Mutating a minibinder against a lactoylglutathione lyase-like lyase

The target is a lactoylglutathione lyase-like lyase from Pseudomonadota.

Target sequence: MIGYTMVGTRDLLQAGEFYDPLMAGIGFERCYSDDVVISWGSKADESVARFFVGLPFDGKAASVGNGNMTAFRVDDAETIDRLHALSVQNGGSSEGKPGLRPQYGPGFYAAYIRDPDGNKIAFVCYDA

Starting binder sequence: MSLAEMRDEIQELLDEIRRRAKEGGLSEEVAAEAREVAMGAMMDGTREAFEEALETLRELAAQ

Folding the sequences together gives this model.
Amino acid sequence: MIGYTMVGTRDLLQAGEFYDPLMAGIGFERCYSDDVVISWGSKADESVARFFVGLPFDGKAASVGNGNMTAFRVDDAETIDRLHALSVQNGGSSEGKPGLRPQYGPGFYAAYIRDPDGNKIAFVCYDA
Amino acid sequence: MSLAEMRDEIQELLDEIRRRAKEGGLSEEVAAEAREVAMGAMMDGTREAFEEALETLRELAAQ
């Protein structure tokens, strides 16, 4: 469905250091980097959509669209708990503690964070 | 070569070309072409695209 996703950053090195351990925690690895972008996904499996962080193409400071969010599918609640804690420890912030959200279905477990640039990120498991 | 190994070599060649351009050992035009070639292959994702990019990047690195 989605070919790739991208969020903006004001500090590419910081964003790379923030996302590397989070992506590794859900089984993804850095696939490409240069002076303006970094991507994560699977080096071996081309069907995996890439997640990008980058400096904006127009050269201006990155900003966050109100209401935008990227949700990563995660295999279990224990991993979600760990990713949320890592996010907060590594310069992100919590936008919703890990827990069941039964209004979205039985077994829907999620956590929400903001990265250092303010981009909203979710970690979700549908059958927790 | 696996796809993962090709991705690694593309990244290594790009990093080398960009480093040499910053040091004055290659032109900025060569570095810009290398970035376009590497990014293009990464966006395509096919074995053929990676093989073509490796060939081109090796040629650029040889300058």

Every structure and every change in binding described here comes from computation, not from measurement.

What happens when the binder takes Gln11Tyr and Lys22Pro, both in helix 1? The starting design has no reliable placement on the target, so neither original residue has known contacts. Predicted binding is weaker, and the starting design is kept. The candidate cannot be placed reliably either. Proline may disrupt the helix, but the two mutations cannot be judged separately.

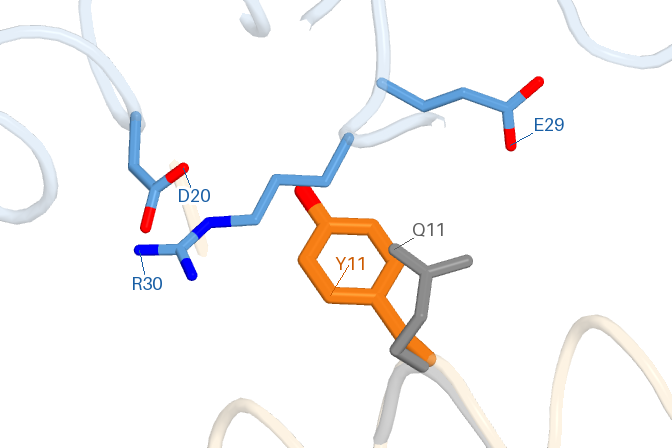
Gln11Tyr near target Asp20, Glu29 and Arg30, with the old binder laid onto the new pose, the old side chain gray, the new one orange and target residues blue. Throughout, dashed lines are the polar contacts of just the one model drawn; a bond that most other predictions lack is treated as absent in the text.

How does the starting design, with its contacts still undefined, respond to Glu12Ser in helix 1, Met39Leu in helix 2 and Phe50Tyr in helix 3? Together they are predicted to improve binding, and all three carry forward. The binder now has a defined position: its Leu39 rests against target Tyr32, its Tyr50 grazes target Arg50, and its Ser12 makes no lasting contact. Leucine against an aromatic ring is a plausible source of the gain, though no mutation is tested alone.

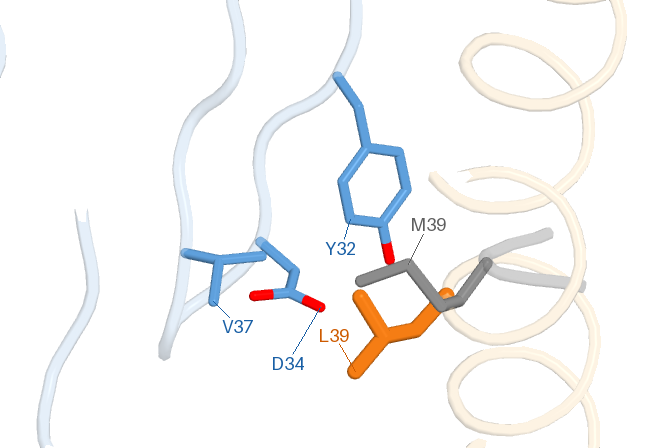
Met39Leu with target Tyr32, Asp34 and Val37.

Binder Gln11 lies against target Tyr32 and hydrogen bonds to the backbone of target Ser33. What does Gln11Leu do? The modelled interface deteriorates sharply, and glutamine stays. The candidate has no dependable bound arrangement. Leucine is similar in size but lacks the amide, so the likely cost is a target backbone group left without its hydrogen-bonding partner.

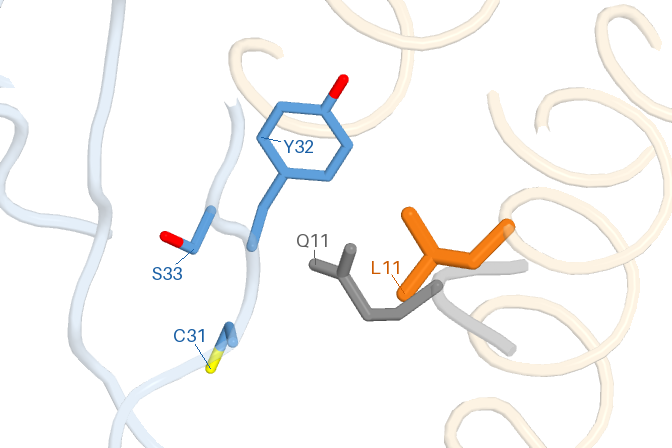
Gln11Leu beside target Cys31, Tyr32 and Ser33.

In helix 2, binder Met43 nestles against target Tyr4 and Phe52. How does Met43Thr fare? It is predicted to impair binding and is dropped. No new contacts can be assigned with confidence. Threonine is short, polar and branched close to the backbone, so it probably cannot reach and cover these rings as flexible methionine does.

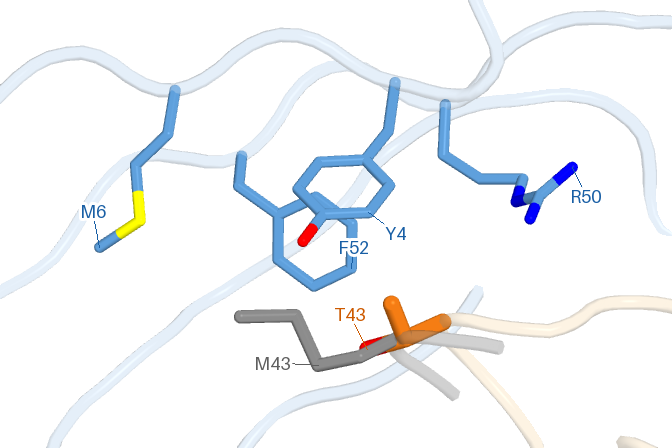
Met43Thr with target Tyr4, Met6, Arg50 and Phe52.

What follows from pairing Gln11Tyr with Arg18Tyr in helix 1? Binder Gln11 contacts target Tyr32 and the Ser33 backbone, while binder Arg18 forms a salt bridge with target Asp35. Predicted binding is weaker than for the best design so far, so neither mutation is kept. The candidate's placement is uncertain. Losing the amide's hydrogen bond, the charge pair or both could be responsible.

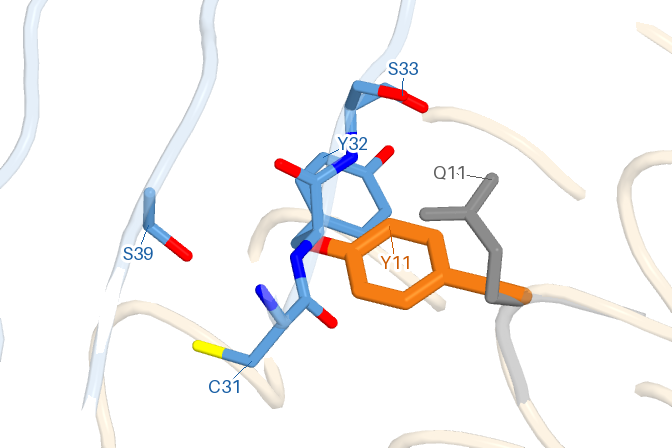
Gln11Tyr, with the candidate laid onto the earlier design's pose, near target Cys31, Tyr32, Ser33 and Ser39.

Binder Asp44, in helix 2, only brushes target Arg50. What is the effect of Asp44Met? The modelled interface deteriorates, and aspartate is retained. The candidate settles into no clear position, and so slight an original contact explains little. One possibility is that a negative charge near the target's arginine helps even without a salt bridge.

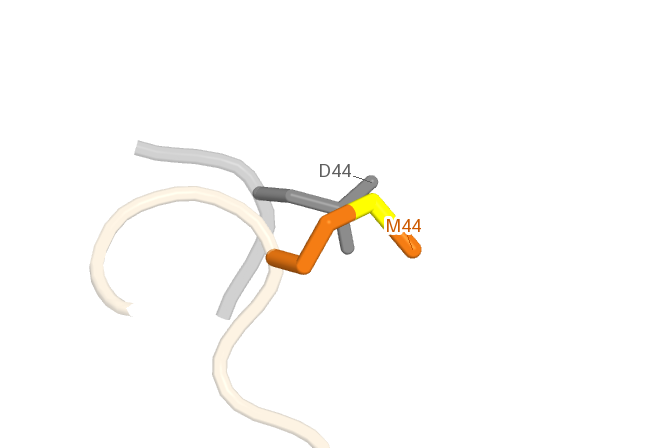
Asp44Met, with no target residue close enough to be drawn.

Binder Met42, also in helix 2, leans on target Tyr32 and hydrogen bonds through its backbone to target Arg50. How does Met42Asp compare? Predicted binding is essentially unchanged, so methionine stays. The aspartate touches target Tyr32 and Arg50, hydrogen bonds to target Ser39 and forms a salt bridge with that arginine. Elsewhere, binder Leu3 meets target Ala44, and binder Arg7 lies against target Lys43 and bonds to its backbone. The cost of stripping water from a carboxylate may cancel these gains.

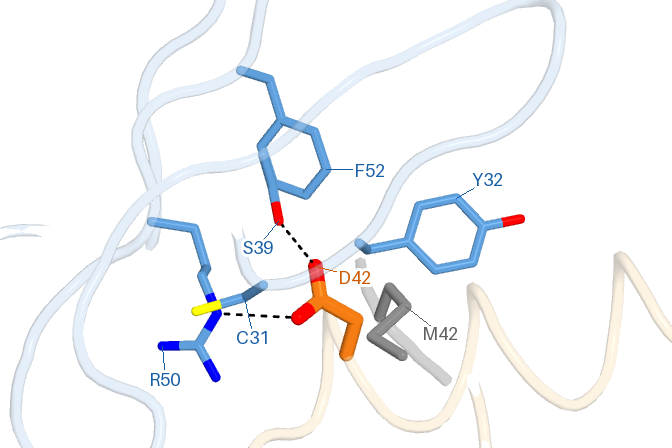
Met42Asp among target Cys31, Tyr32, Ser39, Arg50 and Phe52.

What comes of Ala38Trp, at a helix 2 position where the binder's methyl group touches target Tyr32? Predicted binding is much weaker, and the mutation is discarded. No trustworthy pose emerges. The helix probably passes too close to the tyrosine to leave room for an indole ring.

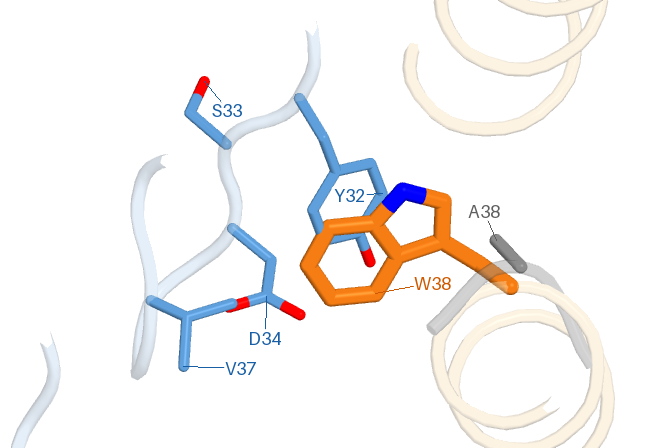
Ala38Trp, superimposed on the earlier design's pose, with target Tyr32, Ser33, Asp34 and Val37.

The neighbouring binder residue, Leu39, also rests on target Tyr32. What does Leu39Trp change? It is predicted to impair binding, so leucine remains. The candidate's contacts cannot be read reliably. Both side chains are hydrophobic, which suggests that size and shape matter here, and that a broad, rigid ring fits less well than leucine.

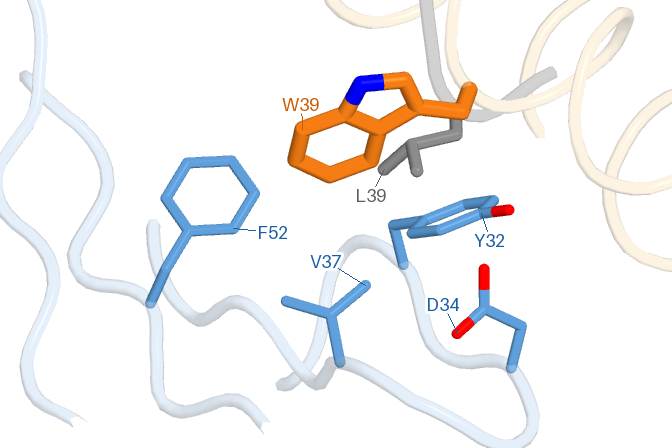
Leu39Trp near target Tyr32, Asp34, Val37 and Phe52.

How does the binder respond to Ala38Leu, which replaces the methyl against target Tyr32 with a branched aliphatic chain? The modelled interface deteriorates greatly, and alanine is kept. Again there is no convincing placement. With both leucine and tryptophan so costly, lack of space is a likelier explanation than anything peculiar to an aromatic ring.

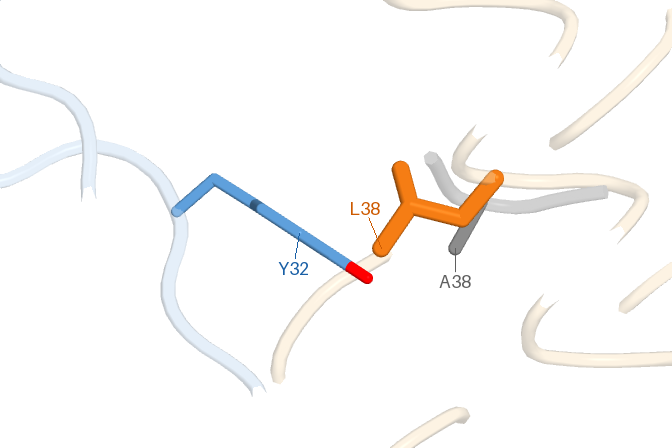
Ala38Leu, superimposed on the earlier design's pose, beside target Tyr32.

What do Leu39His and Met42Gln do together? Both original binder residues contact target Tyr32, and the Met42 backbone bonds to target Arg50. The pair weakens predicted binding and is set aside. The bound arrangement is unresolved. Making both side chains polar may remove hydrophobic cover from the tyrosine, although the share due to each is unknown.

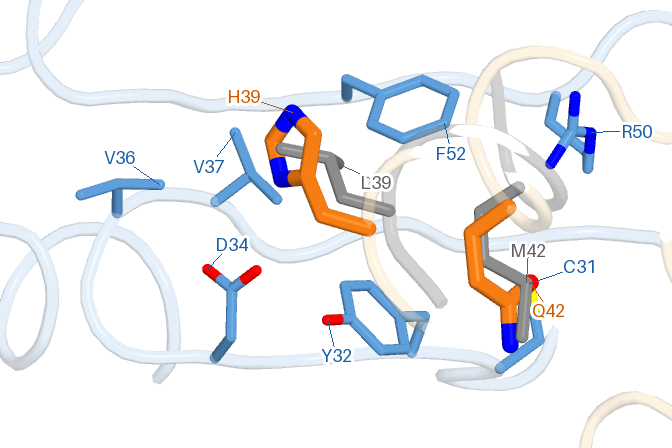
Leu39His and Met42Gln with target residues including Tyr32, Val37, Arg50 and Phe52.

Where does Gln11Arg lead, given the binder glutamine's contact with target Tyr32 and its hydrogen bond to the target Ser33 backbone? It is predicted to impair binding severely and is not adopted. The candidate cannot be positioned with any certainty. Arginine can donate hydrogen bonds, but it is longer, charged and unable to accept them. Taken with the leucine result, this suggests that the site suits the particular reach and chemistry of glutamine.

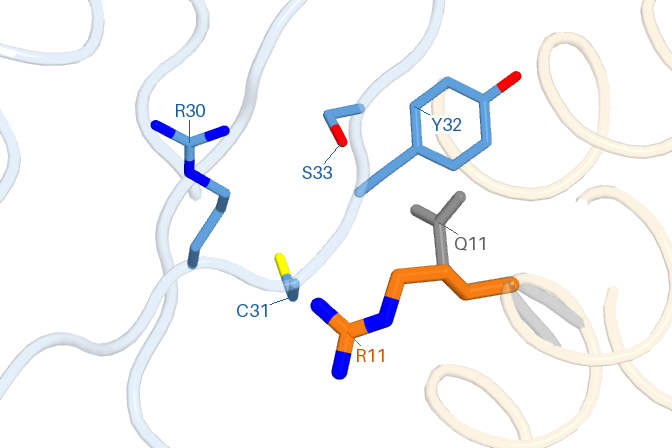
Gln11Arg, overlaid on the earlier design's pose, near target Arg30, Cys31, Tyr32 and Ser33.

Binder Arg7, in helix 1, sits against target Cys31. What is the result of Arg7Gln? Predicted binding is stronger, and this candidate becomes the best design so far. The glutamine lies along target Lys43 and hydrogen bonds both to its backbone and to target Arg50. Binder Arg18 gains contact with target Asp34, while binder Ala38 loses target Tyr32 and binder Met42 loses its backbone bond to target Arg50. A neutral amide may sit more comfortably between the target's positive side chains, at least in this version of the binder.

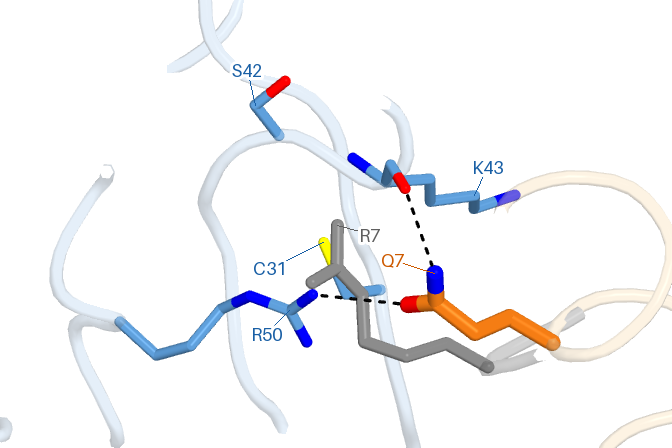
Arg7Gln with target Cys31, Ser42, Lys43 and Arg50.

Near the start of helix 1, binder Leu3 touches target Glu46. How does Leu3Asn turn out? The modelled interface is about as good as before, and leucine is left in place. Asparagine makes only glancing contact with target Lys43 and Glu46. The leucine's packing therefore seems to contribute little in this design.

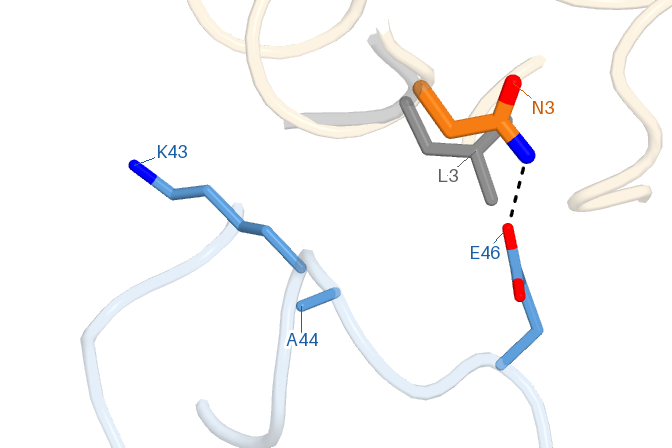
Leu3Asn near target Lys43, Ala44 and Glu46.

What about Ala4Tyr, one step along helix 1, where the binder's alanine meets target Lys43? Predicted binding weakens, so the mutation is left behind. The tyrosine keeps the lysine contact and adds a hydrogen bond to target Glu29, so the contacts do not explain the loss. An added hydrogen bond need not be a net gain, since both partners give up bonds to water.

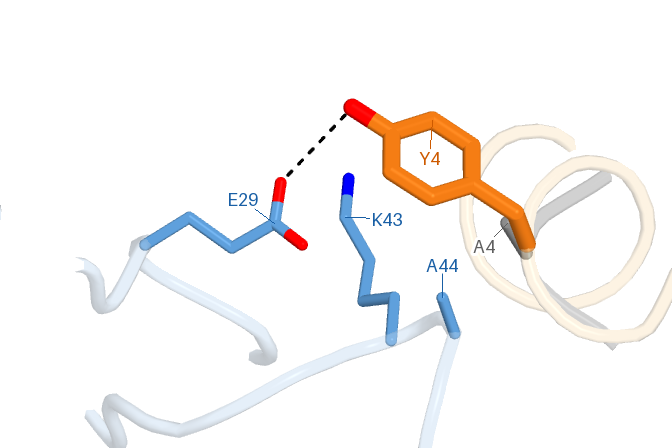
Ala4Tyr beside target Glu29, Lys43 and Ala44.

In the best design so far, binder Met42 contacts just target Tyr32. What does Met42Glu bring? The modelled interface improves, and the mutation carries forward. Glutamate fits against target Tyr32, Arg50 and Phe52, hydrogen bonds to target Ser39 and forms a salt bridge with the arginine. Binder Ala38 regains target Tyr32, and binder Tyr50 hydrogen bonds to target Arg50. Aspartate makes similar polar contacts without a gain, so glutamate's extra methylene may supply better reach and packing. The comparison is imperfect because the two candidates also differ at binder position 7.

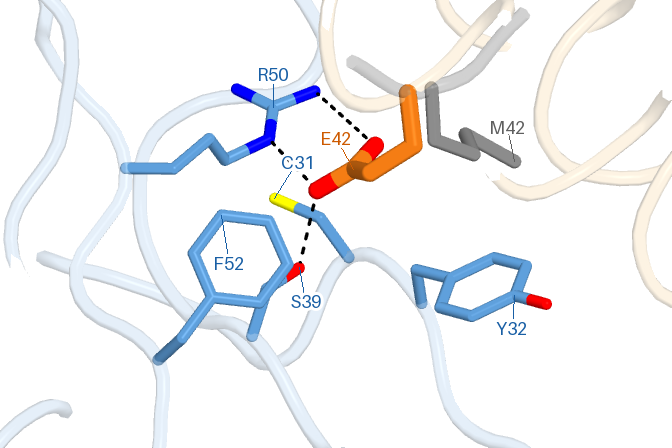
Met42Glu among target Cys31, Tyr32, Ser39, Arg50 and Phe52.

Binder Leu14 reaches target Tyr32 from helix 1. What happens with Leu14Tyr? Predicted binding stays about level, and the mutation is not taken up. The new ring contacts target Asp34 instead, while binder Arg18 stops packing against that aspartate. This looks like an exchange of contacts with little net value.

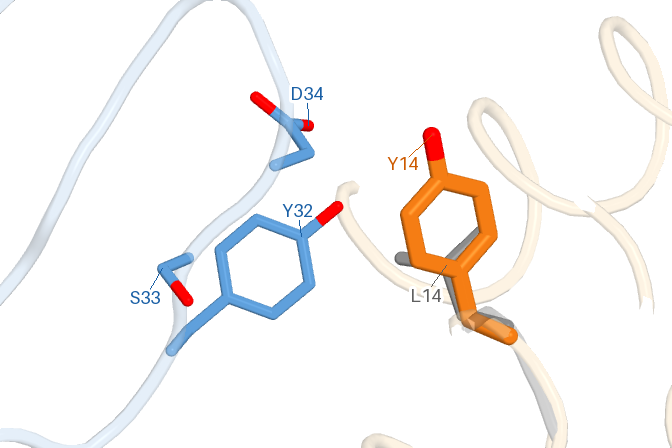
Leu14Tyr with target Tyr32, Ser33 and Asp34.

How do Gln7Arg and Thr46Gly act in combination? Binder Gln7 lies along target Lys43 and hydrogen bonds to its backbone and to target Arg50, while binder Thr46, in a loop, has no persistent contact. The pair is predicted to improve binding, and both are kept. The restored arginine touches target Cys31 and Lys43 and bonds to the backbones of target Ser42 and Lys43, though it sits near the like charge of target Arg50. The glycine skims target Glu46.

Other contacts shift too. Binder Leu3 gains target Lys43 and Ala44, and binder Met43 loses target Phe52. Binder Glu42 now presses against target Ser39 but gives up its packing and salt bridge with target Arg50. Since the opposite mutation at position 7 is favorable in an earlier design, glycine may let the loop adjust so that arginine fits, or the acquired Glu42 may offset its charge. Neither mutation can be credited alone.

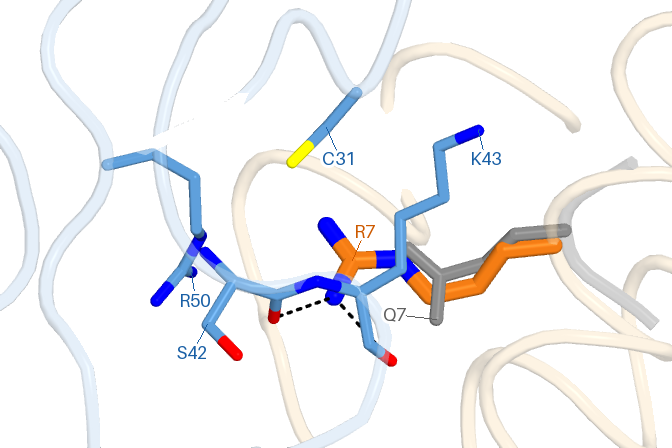
Gln7Arg with target Cys31, Ser42, Lys43 and Arg50.

This candidate is the best design overall, with a confidently modelled interface and far stronger predicted binding than the start. It carries Glu12Ser, Met39Leu, Met42Glu, Thr46Gly and Phe50Tyr, with position 7 back to its original arginine.

Final binder sequence: MSLAEMRDEIQSLLDEIRRRAKEGGLSEEVAAEAREVALGAEMDGGREAYEEALETLRELAAQ

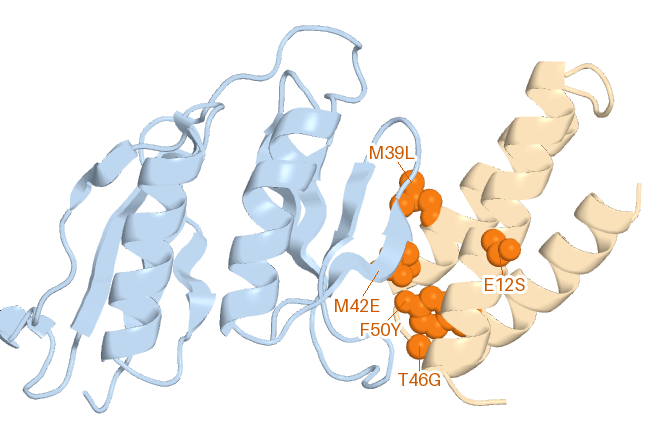
The whole final complex, with the target pale blue, the binder pale orange and the side chains that differ from the start as orange spheres.

The predictions favor a binder that surrounds target Tyr32 with modestly sized side chains: leucine at 14 and 39, and a small alanine at 38. Binder Leu39 also reaches target Phe52, while a long, flexible methionine at 43 covers target Tyr4. Among polar residues, they favor glutamine at binder position 11, bonded to the target Ser33 backbone, and glutamate at 42, which bonds to target Ser39 while lying against the aromatic rings.

Around this centre, binder Asp8, Arg18 and Arg35 pair with target Lys43, Asp35 and Asp34 respectively, although none is mutated alone. Binder position 7 suits a donor to the target Lys43 backbone, either glutamine or, alongside Glu42 and Gly46, arginine. Backbone hydrogen bonds link binder positions 42 to 44 with target Arg50.

The predictions argue most strongly against bulk at binder position 38 and against leucine or arginine at 11. They also disfavor tryptophan at 39, threonine at 43, methionine at 44 and tyrosine at 4, whereas positions 3 and 14 tolerate the replacements tried.